The target was a beta-glucuronidase C-terminal domain-containing protein from the Polyporales, an order of fungi, and the sequence used may be just one domain of it.

The target sequence: MAPLLILPNPRTVMASYYGGILVNNFIGSSGSAEIVELTIPDDNVSGYAAFEGNVLKRAVFINMHAWLLSSTGTRPFVHIDLLSTFSSKTASAKRLIINHADDTQNLTFAGQSFETSDARPTGKISQETIDLTKGLDIRSTEAVLLSF

The starting binder, a nanobody: QVQLQESGGGLVQAGGSLRLSCAASGRTYGYNFTGWFRQAPGKEREFVAAINTNGTYIKYVDSVKGRFTISRDNSKNTVYLEMNSLKPEDTAVYYCGAGWLVGSPVNTPSYYKYWGQGTQVTVSS

This is the structural model for those sequences.
């Protein structure tokens, strides 16, 4: 069973839609992805790795700490130490950006908006190269998909 | 999914040597660390040594440094613990564990998802 993305406000239609986008990107199109759960020392962070054959292809990290419209101050991050986690030293990252857990609009995945009349994404794909030896920062309520 | 089998335990005189093996089968790409732990009667399982899958990270508990060596043979999916200069205090059931650990100390047993059944090591004085 593929992992299910769980967002802090499940009543929002737009968050459920972006969860599906994240899961589809994580699973990939091969039809052969096998999923390994990662052990992370933060109860509100989940992580999974996808293998095709015996080759690591993707990993996803989800920061389930809530950041609400009512929240004030500096938005927290979780820092994930990846120094000994993967054999690769770099990965390409696509981010699920959610401004507040209780938002109903203005979400993006990899810089693209899916809030369109024909359900086609708009915007250029945005991804970054991550130096895994420096770890990974994930804002509250957001997720990161790594590709290897 | 991943099955682990320890072997190589036994009875040995103080100052002697043993080599433990932890053979992995099943989905052997599904973890990044193998650790050795030991449990003496009435005590909690304690960390001994750990090695990652490519051998670039190794950690020992201080009490075994210089006496024990952890290594792996990826062609056999097997991790070894070579134990030299054994002391009565090393007497315990030795377990190997495996898991996909992210950013945590490798010496924490709860982070290892898969465990073997254990092998007894007894060091007589």
């Amino acid at each position: 069973m593929a992992p299910l993305l769980i967002l802090p406000n499940p009543r929002t239609v737009m968050a459920s839609y972006y969860g599906g986008i994240l899961v589809n990107n994580f699973i990939g199109s091969s039809g052969s992805a096998e999923i390994v759960e990662l052990t992370i020392p933060d109860d509100n962070v989940s992580g999974y790795a996808a293998f095709e054959g015996n080759v690591l292809k993707r990993a996803v990290f989800i920061n389930m700490h809530a950041w609400l419209l009512s929240s004030t101050g500096t938005r927290p991050f979780v820092h994930i130490d990846l120094l000994s986690t993967f054999s690769s030293k770099t990965a390409s990252a696509k981010r699920l950006i959610i401004n507040h857990a209780d938002d109903t609009q203005n979400l993006t995945f990899a810089g693209q908006s899916f809030e369109t009349s024909d359900a086609r994404p708009t915007g250029k794909i945005s991804q970054e190269t991550i130096d895994l030896t420096k770890g990974l920062d994930i804002r509250s309520t957001e997720a990161v998909l790594l590709s290897f | 999914q991943v099955q682990l089998q320890e072997s190589g335990g036994g009875l040995v005189q103080a100052g002697g040597s043993l080599r433990l093996s932890c053979a992995a089968s099943g989905r052997t790409y599904g973890y990044n660390f193998t650790g050795w732990f030991r449990q003496a009667p009435g005590k909690e399982r304690e960390f001994v040594a750990a090695i990652n899958t490519n051998g670039t990270y190794i950690k020992y508990v201080d009490s075994v440094k210089g006496r024990f060596t952890i290594s792996r043979d990826n062609s056999k999916n097997t991790v070894y613990l070579e134990m030299n200069s054994l002391k009565p205090e090393d007497t315990a059931v030795y377990y190997c564990g495996a898991g996909w650990l992210v950013g945590s100390p490798v010496n924490t047993p709860s982070y290892y998802k898969y465990w073997g059944q254990g092998t007894q090591v007894t060091v007589s004085s």

The site combined strand residues, including E34 to E37, F51 and F61, with loop residues L38 to P41, N54 and D81 to F86. The nanobody approached it mainly through CDR1 and CDR3. We number sequentially along each chain, without an antibody scheme. Every structure and every effect on binding you will meet here came from a prediction model, not from the bench.

## Mutant 1: W100F

W100F, in CDR3, seemed to help predicted binding. The tryptophan had rested against the target's L38, F51 and F86 and hydrogen-bonded to the T85 backbone. Phenylalanine gave up that bond, but kept those hydrophobic neighbors and the backbone pairing with T39, and added V36. The smaller ring presumably suited this greasy pocket better. W100F entered the parent sequence, our best design so far.

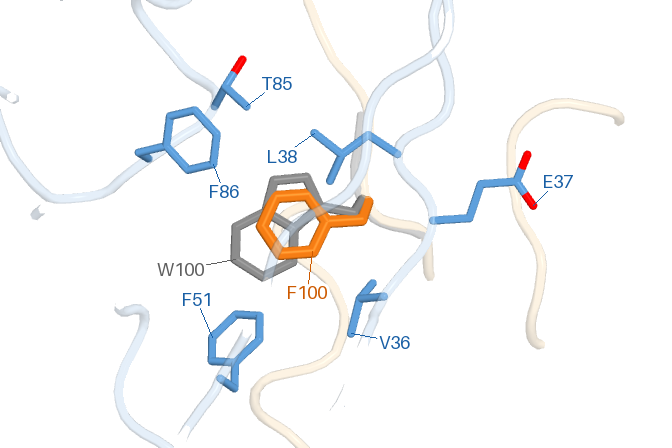
W100F beside target V36, L38, F51 and F86, with the old side chain gray, the new one orange and target residues blue. In every panel, a dashed line is a polar contact in that particular model; some don't hold up in repeat predictions, and the text doesn't count them.

## Mutant 2: F100N

Per the model, F100N moved binding sharply downward from the parent sequence. Asparagine retained L38 and the T39 backbone pairing but lost V36, F51 and F86. A short, polar side chain probably left the pocket underfilled, and new contacts elsewhere did not compensate.

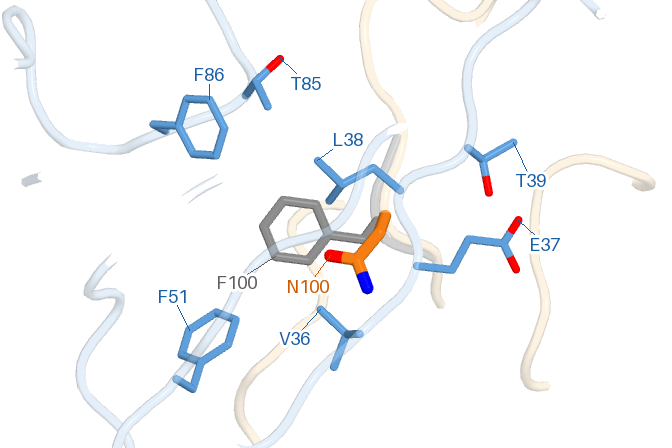
F100N with target V36, L38, T39, F51 and F86.

## Mutant 3: S104R

With S104R, also in CDR3, predicted binding improved. Serine had only grazed the target's D81 and S84. Arginine formed a salt bridge with D81 and lay against L83 and S84, so its reach, its charge or both may have helped. We carried S104R forward.

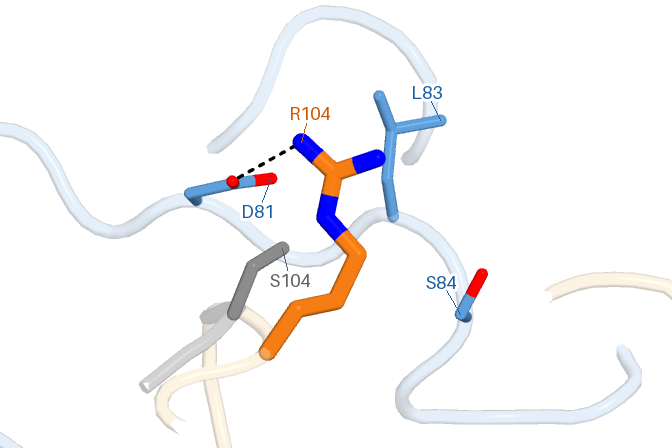
S104R with target D81, L83 and S84.

## Mutant 4: F100L

The F100L mutant's predicted affinity sank far below that of the parent sequence. The model could not place this binder reliably, so we had no new contacts to read. Leucine is hydrophobic, but perhaps could not replace a flat ring among the target's V36, L38, F51 and F86.

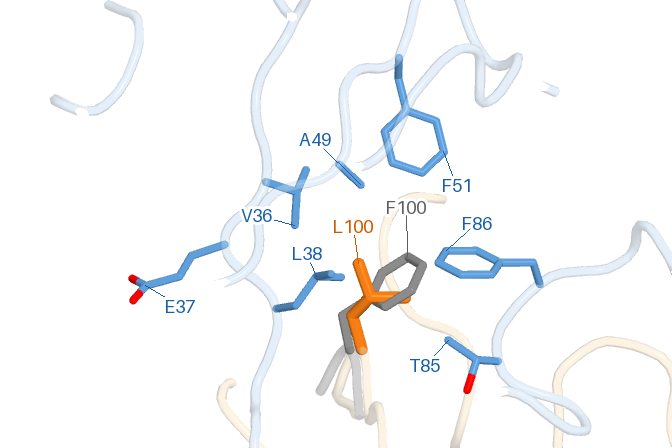
F100L with target V36, L38, F51 and F86.

## Mutant 5: N32H

If the binder took on N32H, in CDR1, its engagement was expected to be severely impaired. Asparagine had hydrogen-bonded to the backbone of the target's T85, while histidine yielded no trustworthy complex. The bulkier ring may not have fitted there, though that remained a guess.

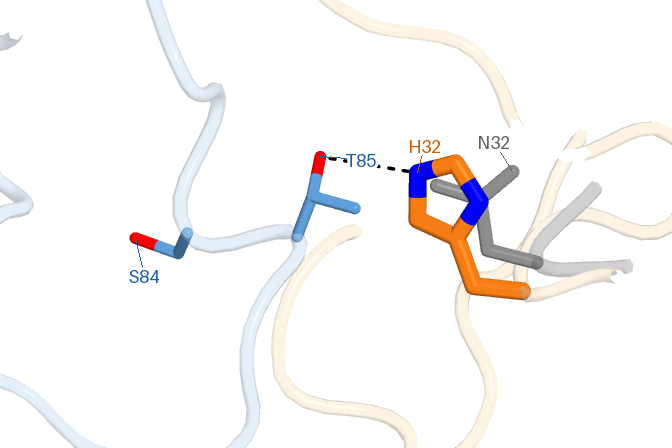
N32H with target S84 and T85.

## Mutant 6: G30A

So, G30A in CDR1 versus the parent sequence: the mutant was predicted to bind tighter. Glycine had hardly reached the target's V36. Alanine's methyl group settled against it, as did the binder's Y29, plausibly extending the hydrophobic contact around F100.

Meanwhile, the binder's R104 traded its D81 salt bridge for a hydrogen bond to S84, suggesting that the bridge was dispensable. G30A joined the parent sequence.

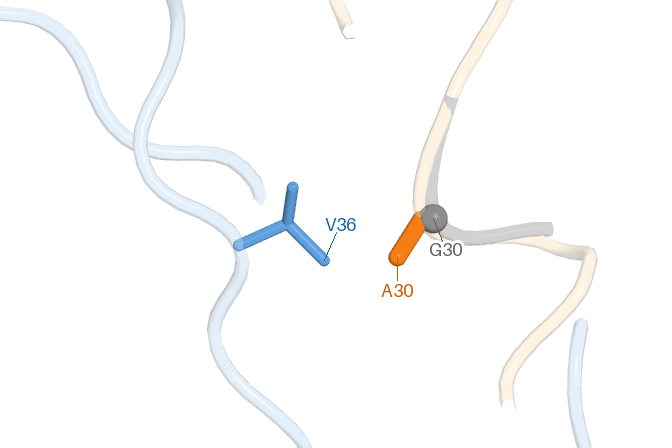
G30A with target V36.

## Mutant 7: N52E

N52E, in CDR2, seemed not to matter for predicted binding. Glutamate turned a glancing contact with the target's S84 into a hydrogen bond. However, the binder's N32 lost its bond to T85, F33 left S84, and F100 left F86. Gain and losses may have canceled, and we kept N52.

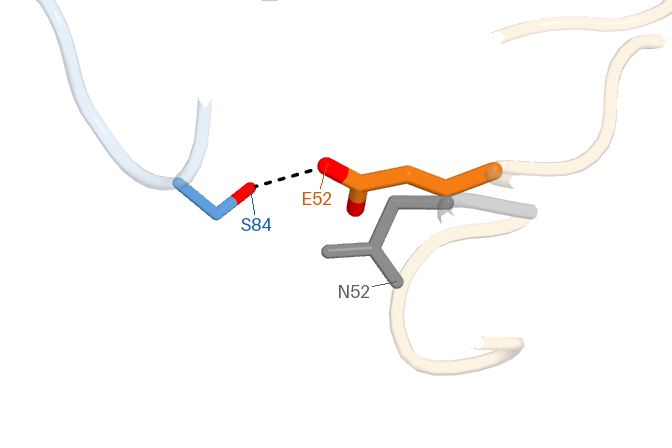
N52E with target S84.

## Mutant 8: G103S

G103S, in CDR3, sent modelled binding steeply downward. Glycine had used its backbone to hydrogen-bond with the target's D81 backbone and with T85. Serine lost those bonds and touched P41 instead, while F100 slipped off F86. This close approach probably needed glycine's small size or unusual backbone freedom.

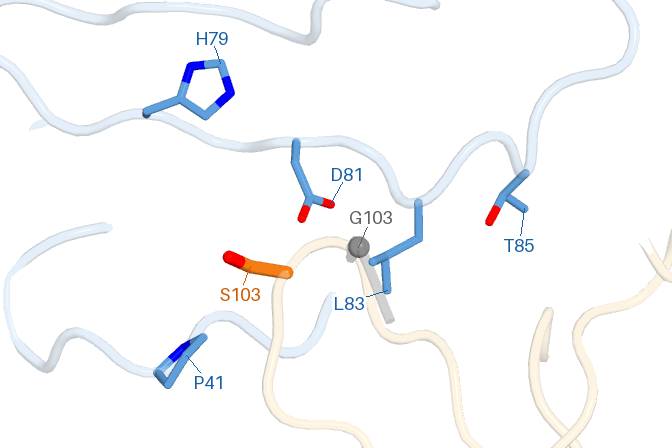
G103S with target P41, D81, L83 and T85.

## Mutant 9: F100I

Predicted binding worsened greatly with F100I. Isoleucine kept the target's V36 and L38 and the T39 backbone pairing, but lost F51, T85 and F86. CDR1 also shed contacts with I35, V36 and S84. As with leucine, hydrophobicity alone was apparently insufficient: the branched chain missed the target's aromatic rings.

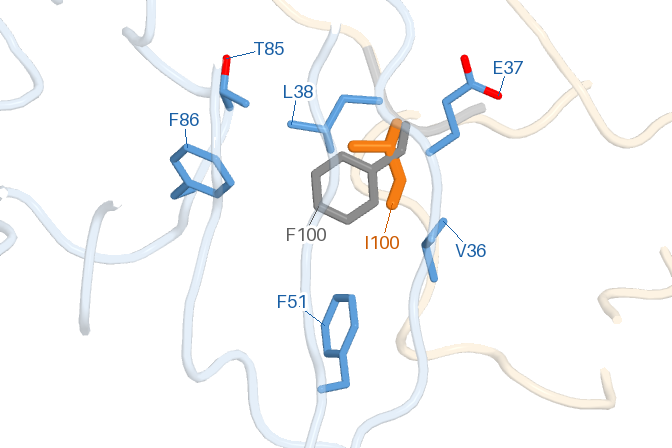
F100I with target V36, L38, F51, T85 and F86.

## Mutant 10: F100Q

With F100Q, computed affinity fell well below that of the parent sequence. No dependable binding arrangement emerged, so any explanation rested on what phenylalanine had done. Glutamine is longer than asparagine, but it too offered a polar amide to a pocket that seemed to prefer an aromatic ring.

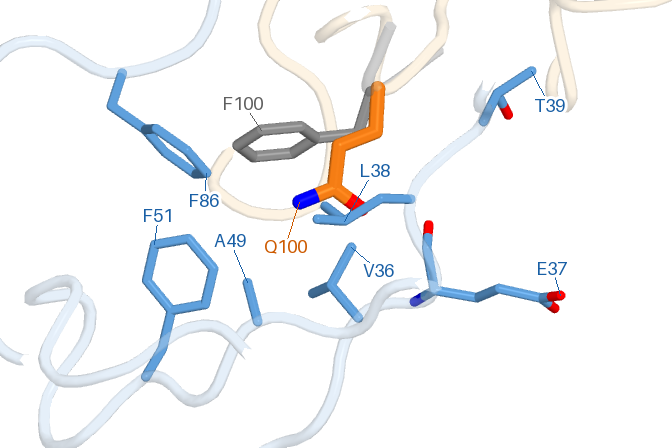
F100Q, with the mutant laid onto the earlier design's pose, beside target V36, L38, F51 and F86.

## Mutant 11: Y29W

With Y29W in CDR1, the model expected engagement to be preserved. Tryptophan stayed against the target's E34, F51 and N54, as tyrosine had, but lost V36. The binder's A30 also left V36, and R27 lost its hydrogen bond to the I35 backbone. Either ring seemed acceptable here, and Y29 stayed.

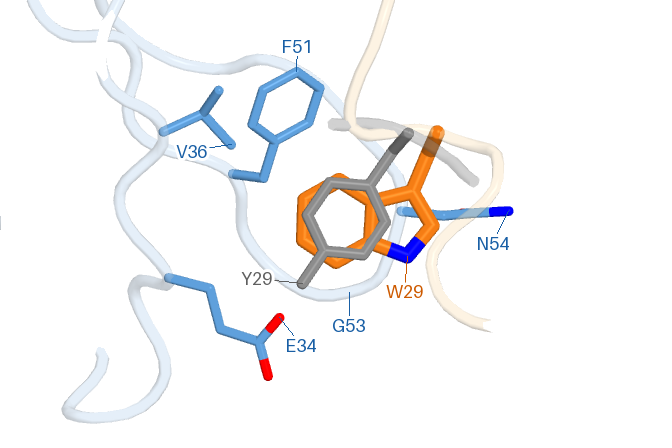
Y29W with target E34, V36, F51 and N54.

## Mutant 12: R104V

So, R104V against the parent sequence: the mutant was predicted to bind more weakly. Arginine had lain along the target's L83 and hydrogen-bonded to S84, whereas valine touched I40 and P41 instead. Nearby, the binder's V102 lost T39 and F61, and G103 lost its bond to T85. Like the original serine, valine was probably too short to engage L83 and S84 well.

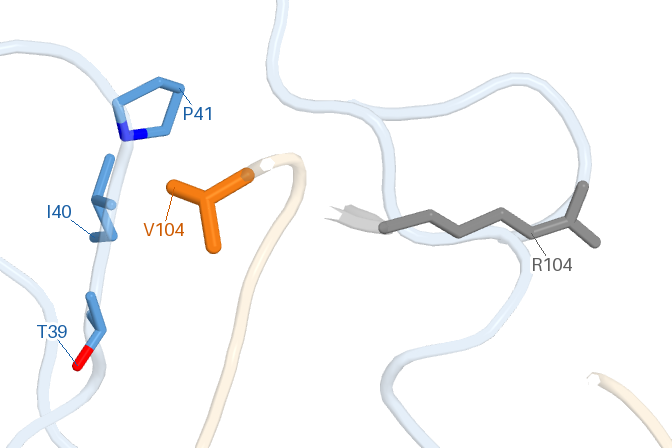
R104V, with the old binder laid onto the new pose, beside target T39, I40 and P41.

## Mutant 13: P105R

P105R, in CDR3, appeared to make no real difference to predicted binding. Arginine leaned on the target's P41 just as proline had. Elsewhere, the binder's N52 and Y57 engaged S84, R104 switched from S84 back to D81, and Y111 lost a backbone hydrogen bond to T39. This looked like an even exchange, and we retained proline.

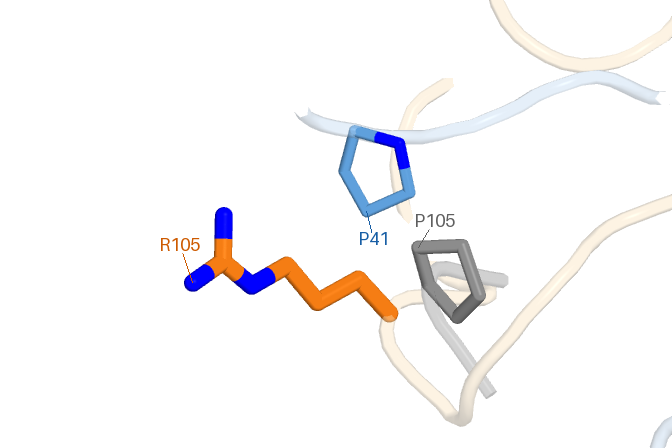
P105R with target P41.

## Mutant 14: Y57N

Per the model, Y57N in CDR2 moved binding far downward. Tyrosine had only brushed the target's S84, and asparagine actually made fuller contact, so the local picture did not explain the result. The losses were in CDR3, where V102 left T39, G103 lost its bond to T85, and R104 left L83. Tyrosine may have supported that loop indirectly.

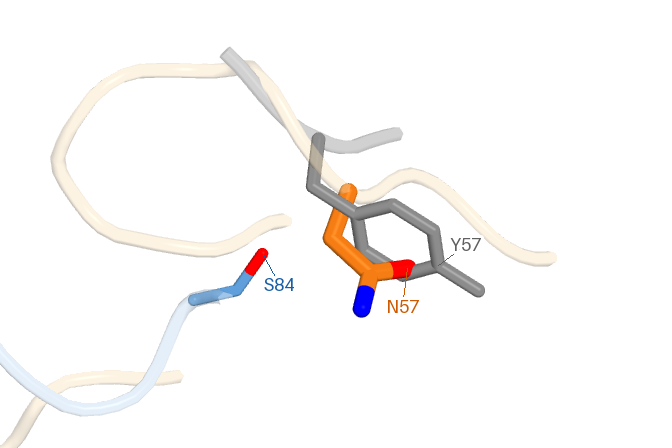
Y57N with target S84.

## Mutant 15: V102I

With V102I, in CDR3, predicted binding worsened drastically. Isoleucine kept valine's contacts with the target's L38, T39, I40 and T85, including the backbone pairing, but lost F61. The binder's N32, F33 and R104 lost contacts with T85 or S84, despite a new salt bridge from its K113 to the target's E37. One extra carbon may have overfilled a snug space and shifted the binder.

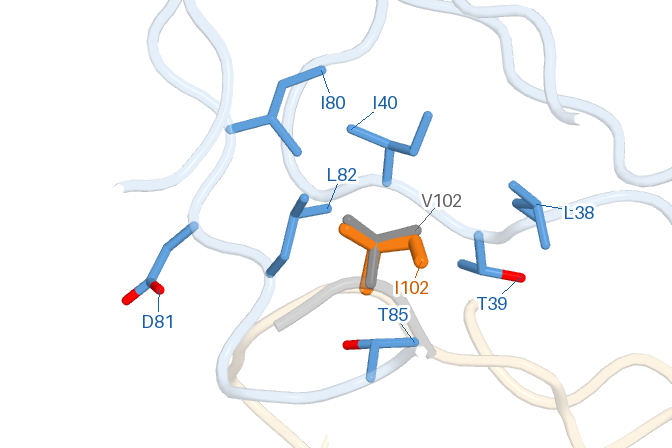
V102I with target L38, T39, I40 and T85.

## What the predictions favored

The best design overall carried G30A+W100F+S104R. It was predicted to bind far better than the starting nanobody, with a confidently modelled interface.

Its sequence: QVQLQESGGGLVQAGGSLRLSCAASGRTYAYNFTGWFRQAPGKEREFVAAINTNGTYIKYVDSVKGRFTISRDNSKNTVYLEMNSLKPEDTAVYYCGAGFLVGRPVNTPSYYKYWGQGTQVTVSS

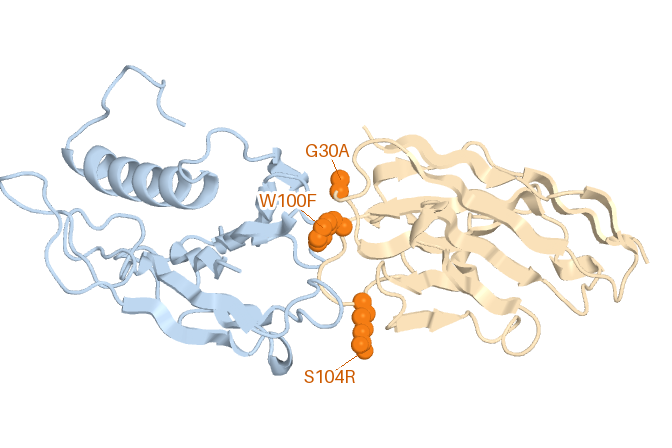
The whole final complex, with the target pale blue, the binder pale orange and side chains that differ from the start as orange spheres.

The predictions favored a close-fitting CDR3. Binder position 100 wanted an aromatic ring, preferably phenylalanine, among the target's V36, L38, F51 and F86. Valine at 102 fitted against L38, I40 and F61, and both positions paired their backbones with T39. Glycine at 103 allowed backbone bonds to D81 and T85, while arginine at 104 supplied a long, polar reach to L83 and S84.

Around that core, the model preferred alanine at binder position 30 against the target's V36, asparagine at 32 by the T85 backbone, and tyrosine at 57. It tolerated tryptophan at 29, glutamate at 52 and arginine at 105, without benefit.

The things to avoid, on these predictions, were aliphatic or amide side chains at 100, added bulk at 32, 102 or 103, short side chains at 104, and asparagine at 57. A new hydrogen bond or salt bridge did not by itself signal a better design; the fit of the whole interface seemed to matter more.